Side-chain swaps in a nanobody against a nucleotidyl transferase domain protein

The target was a polymerase nucleotidyl transferase domain-containing protein from Bacteroidota, with this sequence: MLSKPEILNKLKSCKTELLKFGVTKIGLFGSMKRGDSNVKSDIDILIDFDSENETYDNYINTCFFLESLFKNTKLDIVSVNGLSPFIGLYIIKEVEYA

The starting nanobody, numbered sequentially along its chain, was: EVQLVESGGGVVQPGGSLRLSCAASGFIFSDSAMYWYRQAAGIERELIASIYPDGSTKYVDSVKGRFTISRDNSENTMYLQMNSLRAEDTGLYYCAKLDMRRILGPGLLVASVYWGQGTLVTVSS

In silico complex, binder last:
């Protein structure tokens, strides 16, 4: 099971590659960020696209890349535009950006 | 449960044709962008064709004019018609989708990629 520092370091190391897909911010939230994870916990990742690059292709490329980076771990990949108003406030306050 | 099942692969001579199918279930097919990727031996998977909910399509240059992606939303099936096949088209062909599901009540739209198991296409004389 990856630790919070390991996850954040992996995300930081790939920021240049993610910019190619229009991803301007990437962060960790959820049980892995809070430290209450278990062996079945997902890694909850928040991404933000610049407005001109939030396309189907850039979504799938980002997901494909992150899944290859975190093999054997389930990822929940959420864009800022995927947040509801209520839950979004809690996620934005919790997220630790890489 | 999202499932993608490819079929239609086989052995064909150069210049021949094959039609691949991707049967989909477990999601709203008509709202999804769908993709064909292929993987030749020793090479990472590469995108070759895309089809979007509005019916528009994209192709990489190496298959333009030879391959046609299509979808039948009533049968939840995507197709790849492959014509004028070449030896370099040999590989394992996968369908893929961007999955977007809402969890935590109204709350959180989660993205991931689902892959089929692949269907093998061999182009040899």
């Amino acid at each position: 099971m990856l630790s919070k520092p390991e996850i954040l370091n992996k995300l930081k190391s790939c920021k240049t590659e993610l910019l190619k897909f229009g991803v301007t911010k990437i962060g960790l939230f959820g049980s892995m960020k809070r430290g209450d994870s278990n062996v079945k916990s997902d890694i909850d990742i928040l991404i933000d696209f610049d407005s001109e690059n939030e396309t189907y292709d850039n979504y799938i490329n980002t997901c494909f890349f992150l899944e290859s980076l975190f093999k054997n771990t389930k990822l929940d990949i959420v864009s800022v535009n995927g947040l509801s108003p209520f839950i979004g406030l809690y996620i934005i306050k919790e997220v630790e950006y890489a | 449960e999202v499932q993608l099942v490819e079929s239609g692969g086989g052995v064909v001579q150069p210049g021949g044709s094959l039609r691949l199918s991707c049967a989909a279930s477990g999601f709203i097919f008509s709202d999804s962008a769908m993709y064909w990727y292929r993987q030749a031996a020793g090479i990472e998977r590469e995108l070759i064709a895309s089809i979007y909910p509005d019916g528009s399509t994209k192709y990489v240059d190496s298959v333009k004019g030879r391959f046609t992606i299509s979808r039948d939303n009533s049968e939840n099936t995507m197709y790849l018609q492959m014509n004028s096949l070449r030896a370099e088209d040999t590989g394992l062909y996968y369908c893929a989708k961007l999955d977007m599901r809402r969890i935590l009540g109204p709350g959180l739209l989660v993205a991931s990629v689902y892959w089929g198991q692949g269907t093998l296409v061999t182009v040899s004389s």

Every structure and binding effect here was computed rather than measured.

We begin with G107N, in the binder's CDR3, where the predicted result was a loss of binding relative to the running best, then the starting design. The glycine had hydrogen-bonded through its backbone to S84 in a target loop. The variant could not be placed reliably, but glycine adopts backbone shapes that other residues find costly, and this stretch may have needed one.

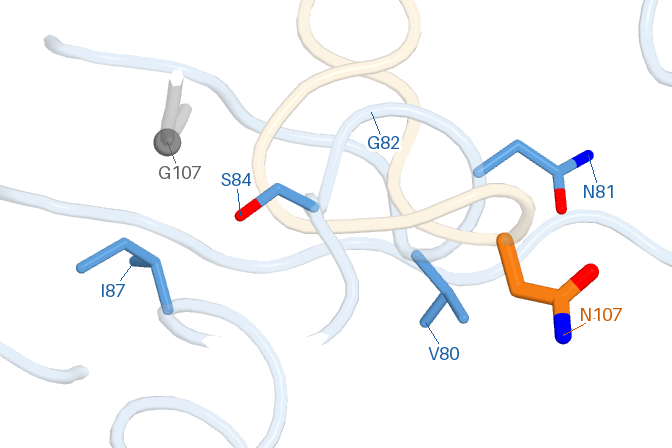
G107N overlaid on the earlier pose near target N81, G82 and S84, with the old side chain gray, the new one orange and target residues blue. These views use one predicted model apiece and draw its polar contacts as dashes; the text goes by what most predictions agree on, which may be fewer bonds.

Upon S112E, also in CDR3, the complex was predicted to form less readily. The serine had only grazed target C63 and E67, and the glutamate's position was uncertain. A larger side chain may have lacked room there, with repulsion from E67 a possible added cost.

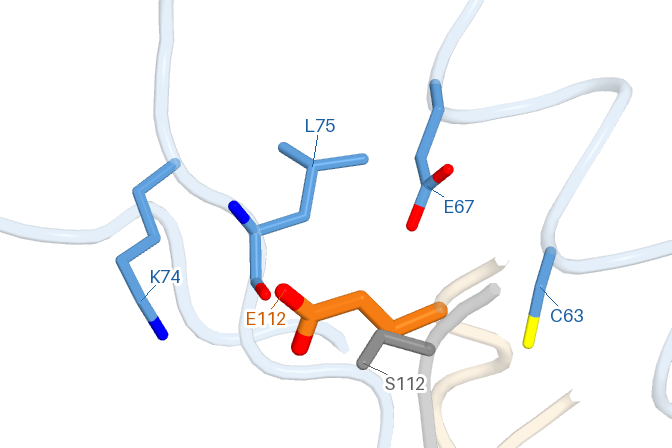
S112E overlaid on the earlier pose, beside target C63 and E67.

For Y52R, in CDR2, predicted binding was lower. The tyrosine had rested against target Y56 and D57 and hydrogen-bonded to D57. Arginine can pair with aspartate, yet no dependable arrangement emerged. Perhaps the site needed a ring and a hydroxyl together.

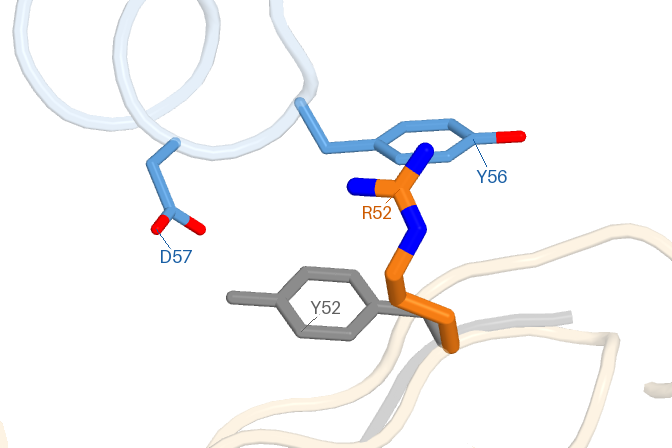
Y52R overlaid on the earlier pose, with target Y56 and D57.

The binder carrying L109P, in CDR3, underperformed the running best in predicted binding. The leucine had lain against target G82, and their backbones had shared a hydrogen bond. The new contacts were unresolved, but proline shortens the side chain and constrains the backbone, either of which could have disturbed that fit.

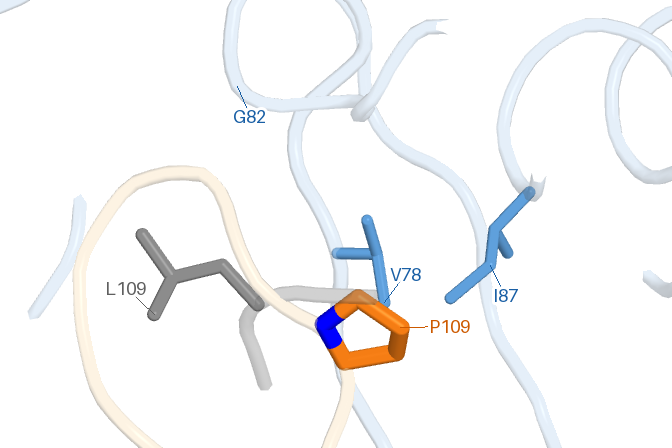
L109P with target V78, G82 and I87.

The next step was Y35H, in CDR1, and the computed verdict was an impaired binder. The tyrosine had touched target I60 and hydrogen-bonded to D57. With no trustworthy model of the variant, we can only infer that histidine fell short of where the hydroxyl had reached.

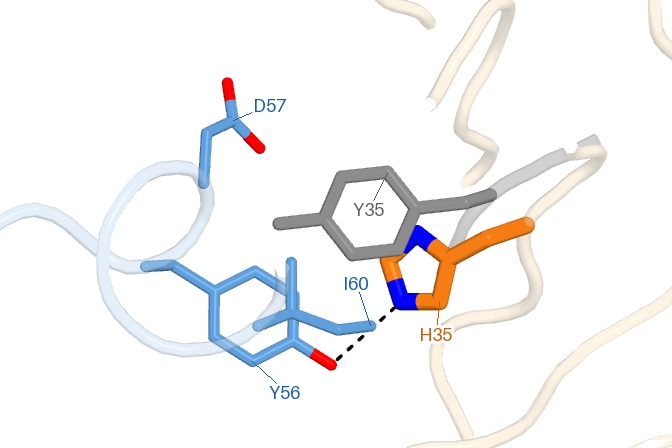
Y35H with target Y56, D57 and I60.

The outcome of L109Y was a predicted loss of binding. Leucine's contacts with target G82 gave way to an uncertain pose. Tyrosine has an ordinary backbone, unlike proline, so the two swaps together suggested that leucine's side chain itself mattered.

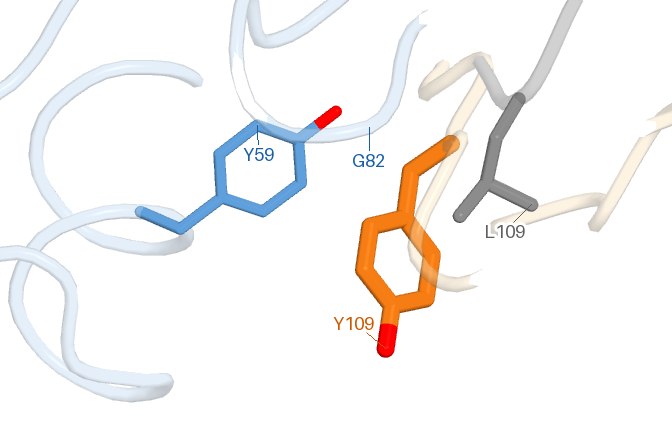
L109Y with target Y59 and G82.

When L109N was examined, the result was a drop in predicted binding from the running best. Asparagine is close to leucine in size but polar, and it found no settled place by target G82. The position seemed to prefer leucine's combination of shape and hydrophobicity.

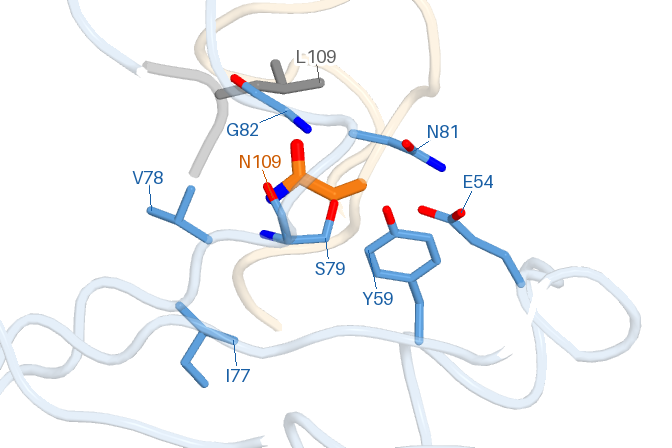
L109N overlaid on the earlier pose, near target Y59, S79 and G82.

Upon S112F, the modelled complex formed less readily. Serine's light touch on target C63 and E67 was replaced by nothing that could be located with confidence. An acidic and an aromatic replacement had now both lost ground, which pointed to size as their shared problem.

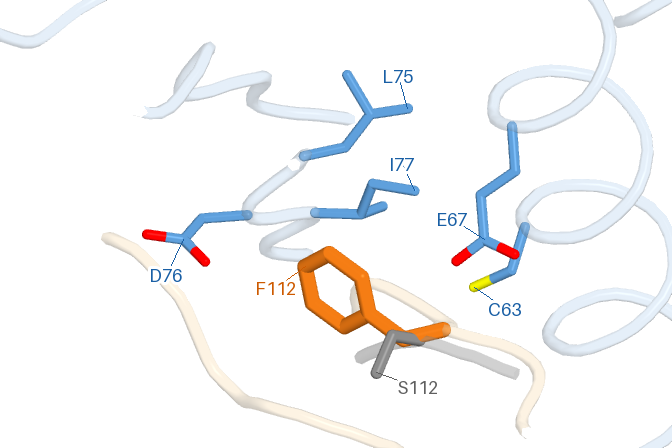
S112F overlaid on the earlier pose, near target C63, E67 and L75.

For V113F, in CDR3, computed binding was lower. The valine had nestled against I60 and C63 on a target helix, while its backbone hydrogen-bonded to E67. The variant's geometry was unclear, though a bulky ring could have pushed that backbone away.

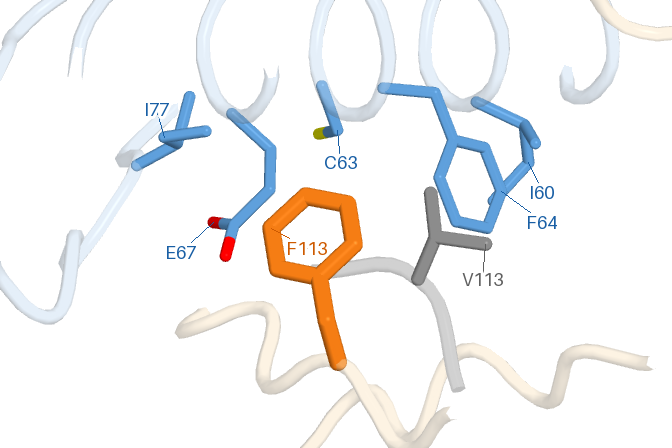
V113F with target I60, C63, F64 and E67.

Carrying A33I, in CDR1, the binder was predicted to underperform the running best. Alanine's methyl group had sat against target Y56. Isoleucine gave no reliable pose, plausibly because the space beside that ring was too tight for a branched side chain.

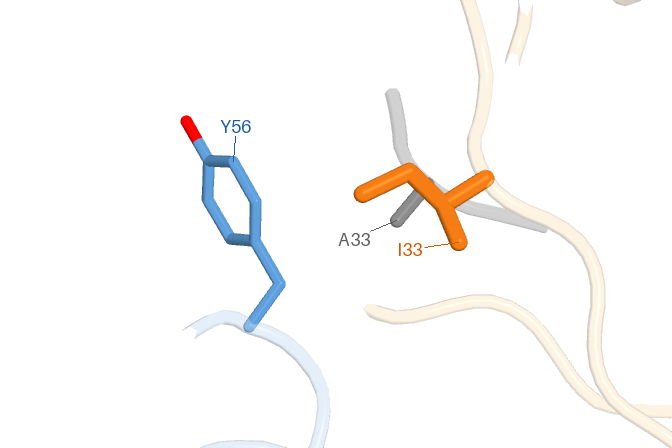
A33I with target Y56.

Then came Y52N, and the verdict was a weaker predicted binder. Asparagine can hydrogen-bond, but it lacks the ring that had covered target Y56 and D57. Its own contacts could not be established. As with arginine, polarity alone seemed insufficient.

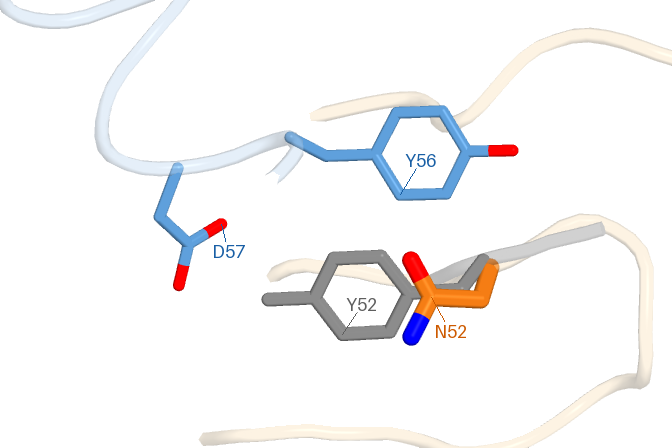
Y52N overlaid on the earlier pose, with target Y56 and D57.

The outcome of Y35I was a loss of modelled binding. Isoleucine kept the hydrophobic character that suited target I60, but its side chain could not replace the hydrogen bond to D57. That was a plausible cause, although the variant's placement remained doubtful.

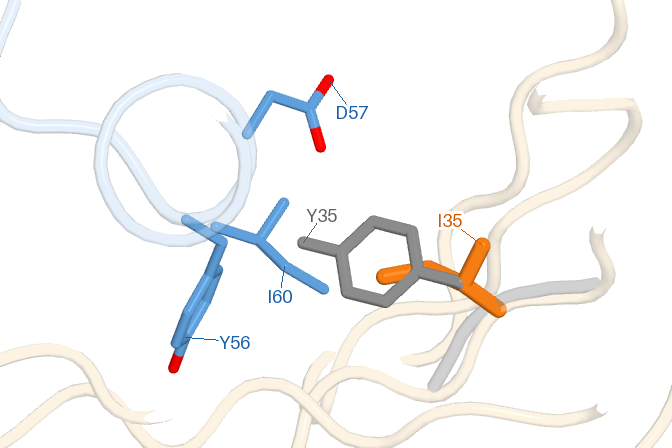
Y35I overlaid on the earlier pose, with target Y56, D57 and I60.

With A96M, at the base of CDR3, predicted binding fell below that of the running best. The alanine had made no consistent contact with the target, and the variant had no dependable pose, so contacts did not explain this result. Methionine may have crowded the nanobody's own structure.

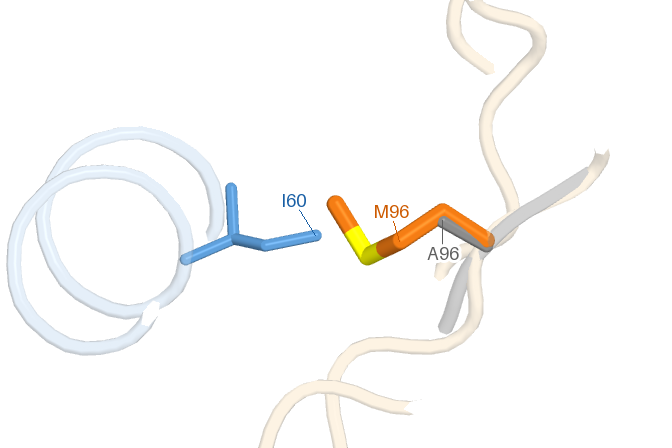
A96M overlaid on the earlier pose, with target I60.

Upon L108I, in CDR3, the complex was predicted to form more readily. Leucine had touched target V78 and I91. Isoleucine kept both and also reached L83 and I87, while the binder's framework residue R45 came to rest on target F64. Branching nearer the backbone apparently suited this hydrophobic patch. The swap was carried forward in the new running best.

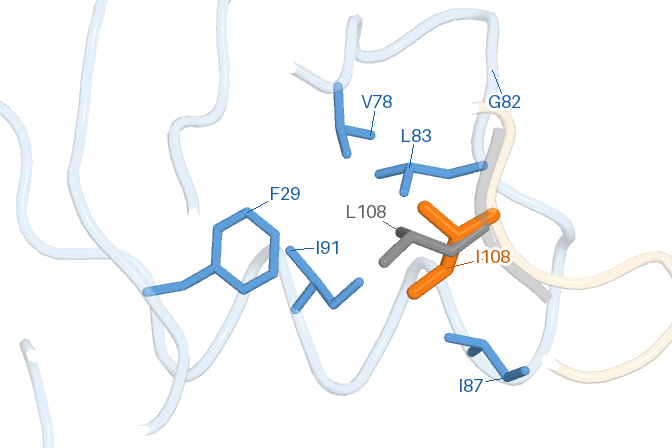
L108I with target V78, L83, I87 and I91.

For Y35F, added to the L108I design, predicted binding was far lower. Phenylalanine retained the ring that had met target I60 and lacked only the hydroxyl that had bonded to D57, yet no convincing pose remained. Taken with histidine and isoleucine, this suggested that a precisely placed hydroxyl was what counted. The tyrosine stayed.

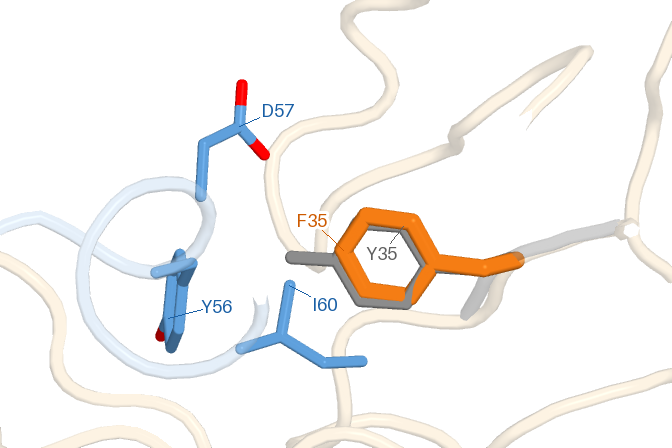
Y35F overlaid on the earlier pose, with target Y56, D57 and I60.

With M100R, in CDR3, added to the L108I design, the binder far outperformed the running best in predicted binding, and the swap was kept. Arginine leaned on target Y59 just as methionine had. Elsewhere, binder L98 traded target Y56 for C63, binder V113 gained target F64, and binder I108 lost target I87 and I91. Arginine's positive charge may have interacted favorably with the Y59 ring, but the contacts alone did not explain so large a gain.

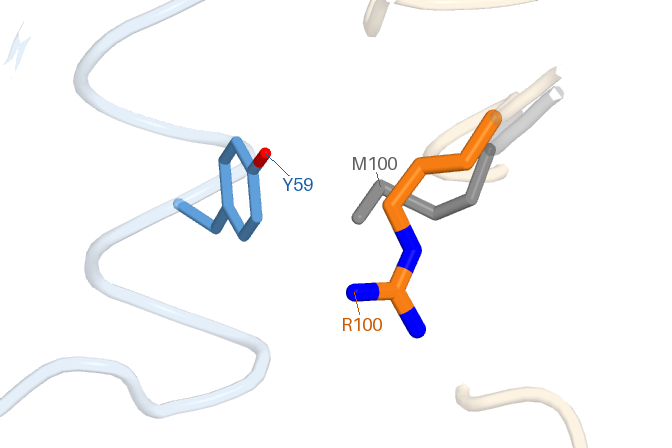
M100R with target Y59.

The best design overall thus carried L108I and M100R. It was predicted to bind far better than the start, with a confidently modelled interface. Its sequence was: EVQLVESGGGVVQPGGSLRLSCAASGFIFSDSAMYWYRQAAGIERELIASIYPDGSTKYVDSVKGRFTISRDNSENTMYLQMNSLRAEDTGLYYCAKLDRRRILGPGILVASVYWGQGTLVTVSS

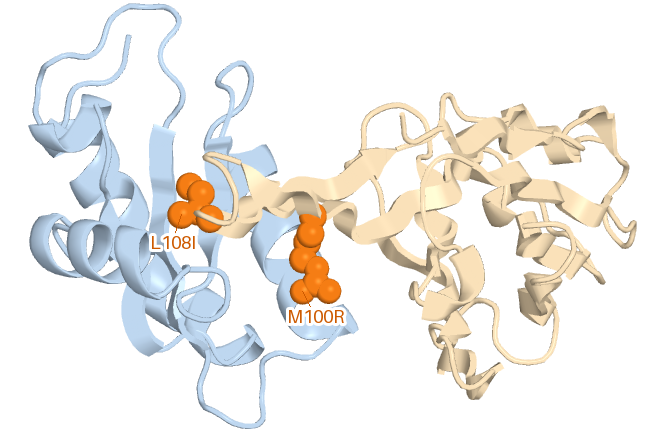
The whole final complex, with the target pale blue, the binder pale orange and the side chains from L108I and M100R as orange spheres.

So what did this target want from a binder? Around target Y56 and D57, the predictions favored tyrosines at binder positions 35 and 52, each offering a ring for packing and a hydrogen bond to D57. Binder K58 added a salt bridge to that same aspartate, while the binder's small A33 and P53 met target Y56. Farther along the helix, target Y59, I60, C63 and F64 were covered by binder L98, V113, W115 and R45. Beside target Y59, arginine was strongly favored over methionine at binder position 100.

At the neighboring target strand and loop, the models relied on backbone hydrogen bonds from binder G107, L109 and A111 to target S84, G82 and I77, respectively. Binder R102 also bonded to the backbone of target G82 in the final model. Here the predictions favored glycine at binder position 107, isoleucine at 108 against target V78 and L83, and leucine at 109.

They disfavored extra bulk at binder positions 33, 96, 107, 112 and 113, and every replacement tried for Y35, Y52 and L109. Even a change as small as removing the hydroxyl from binder Y35 carried a large predicted cost.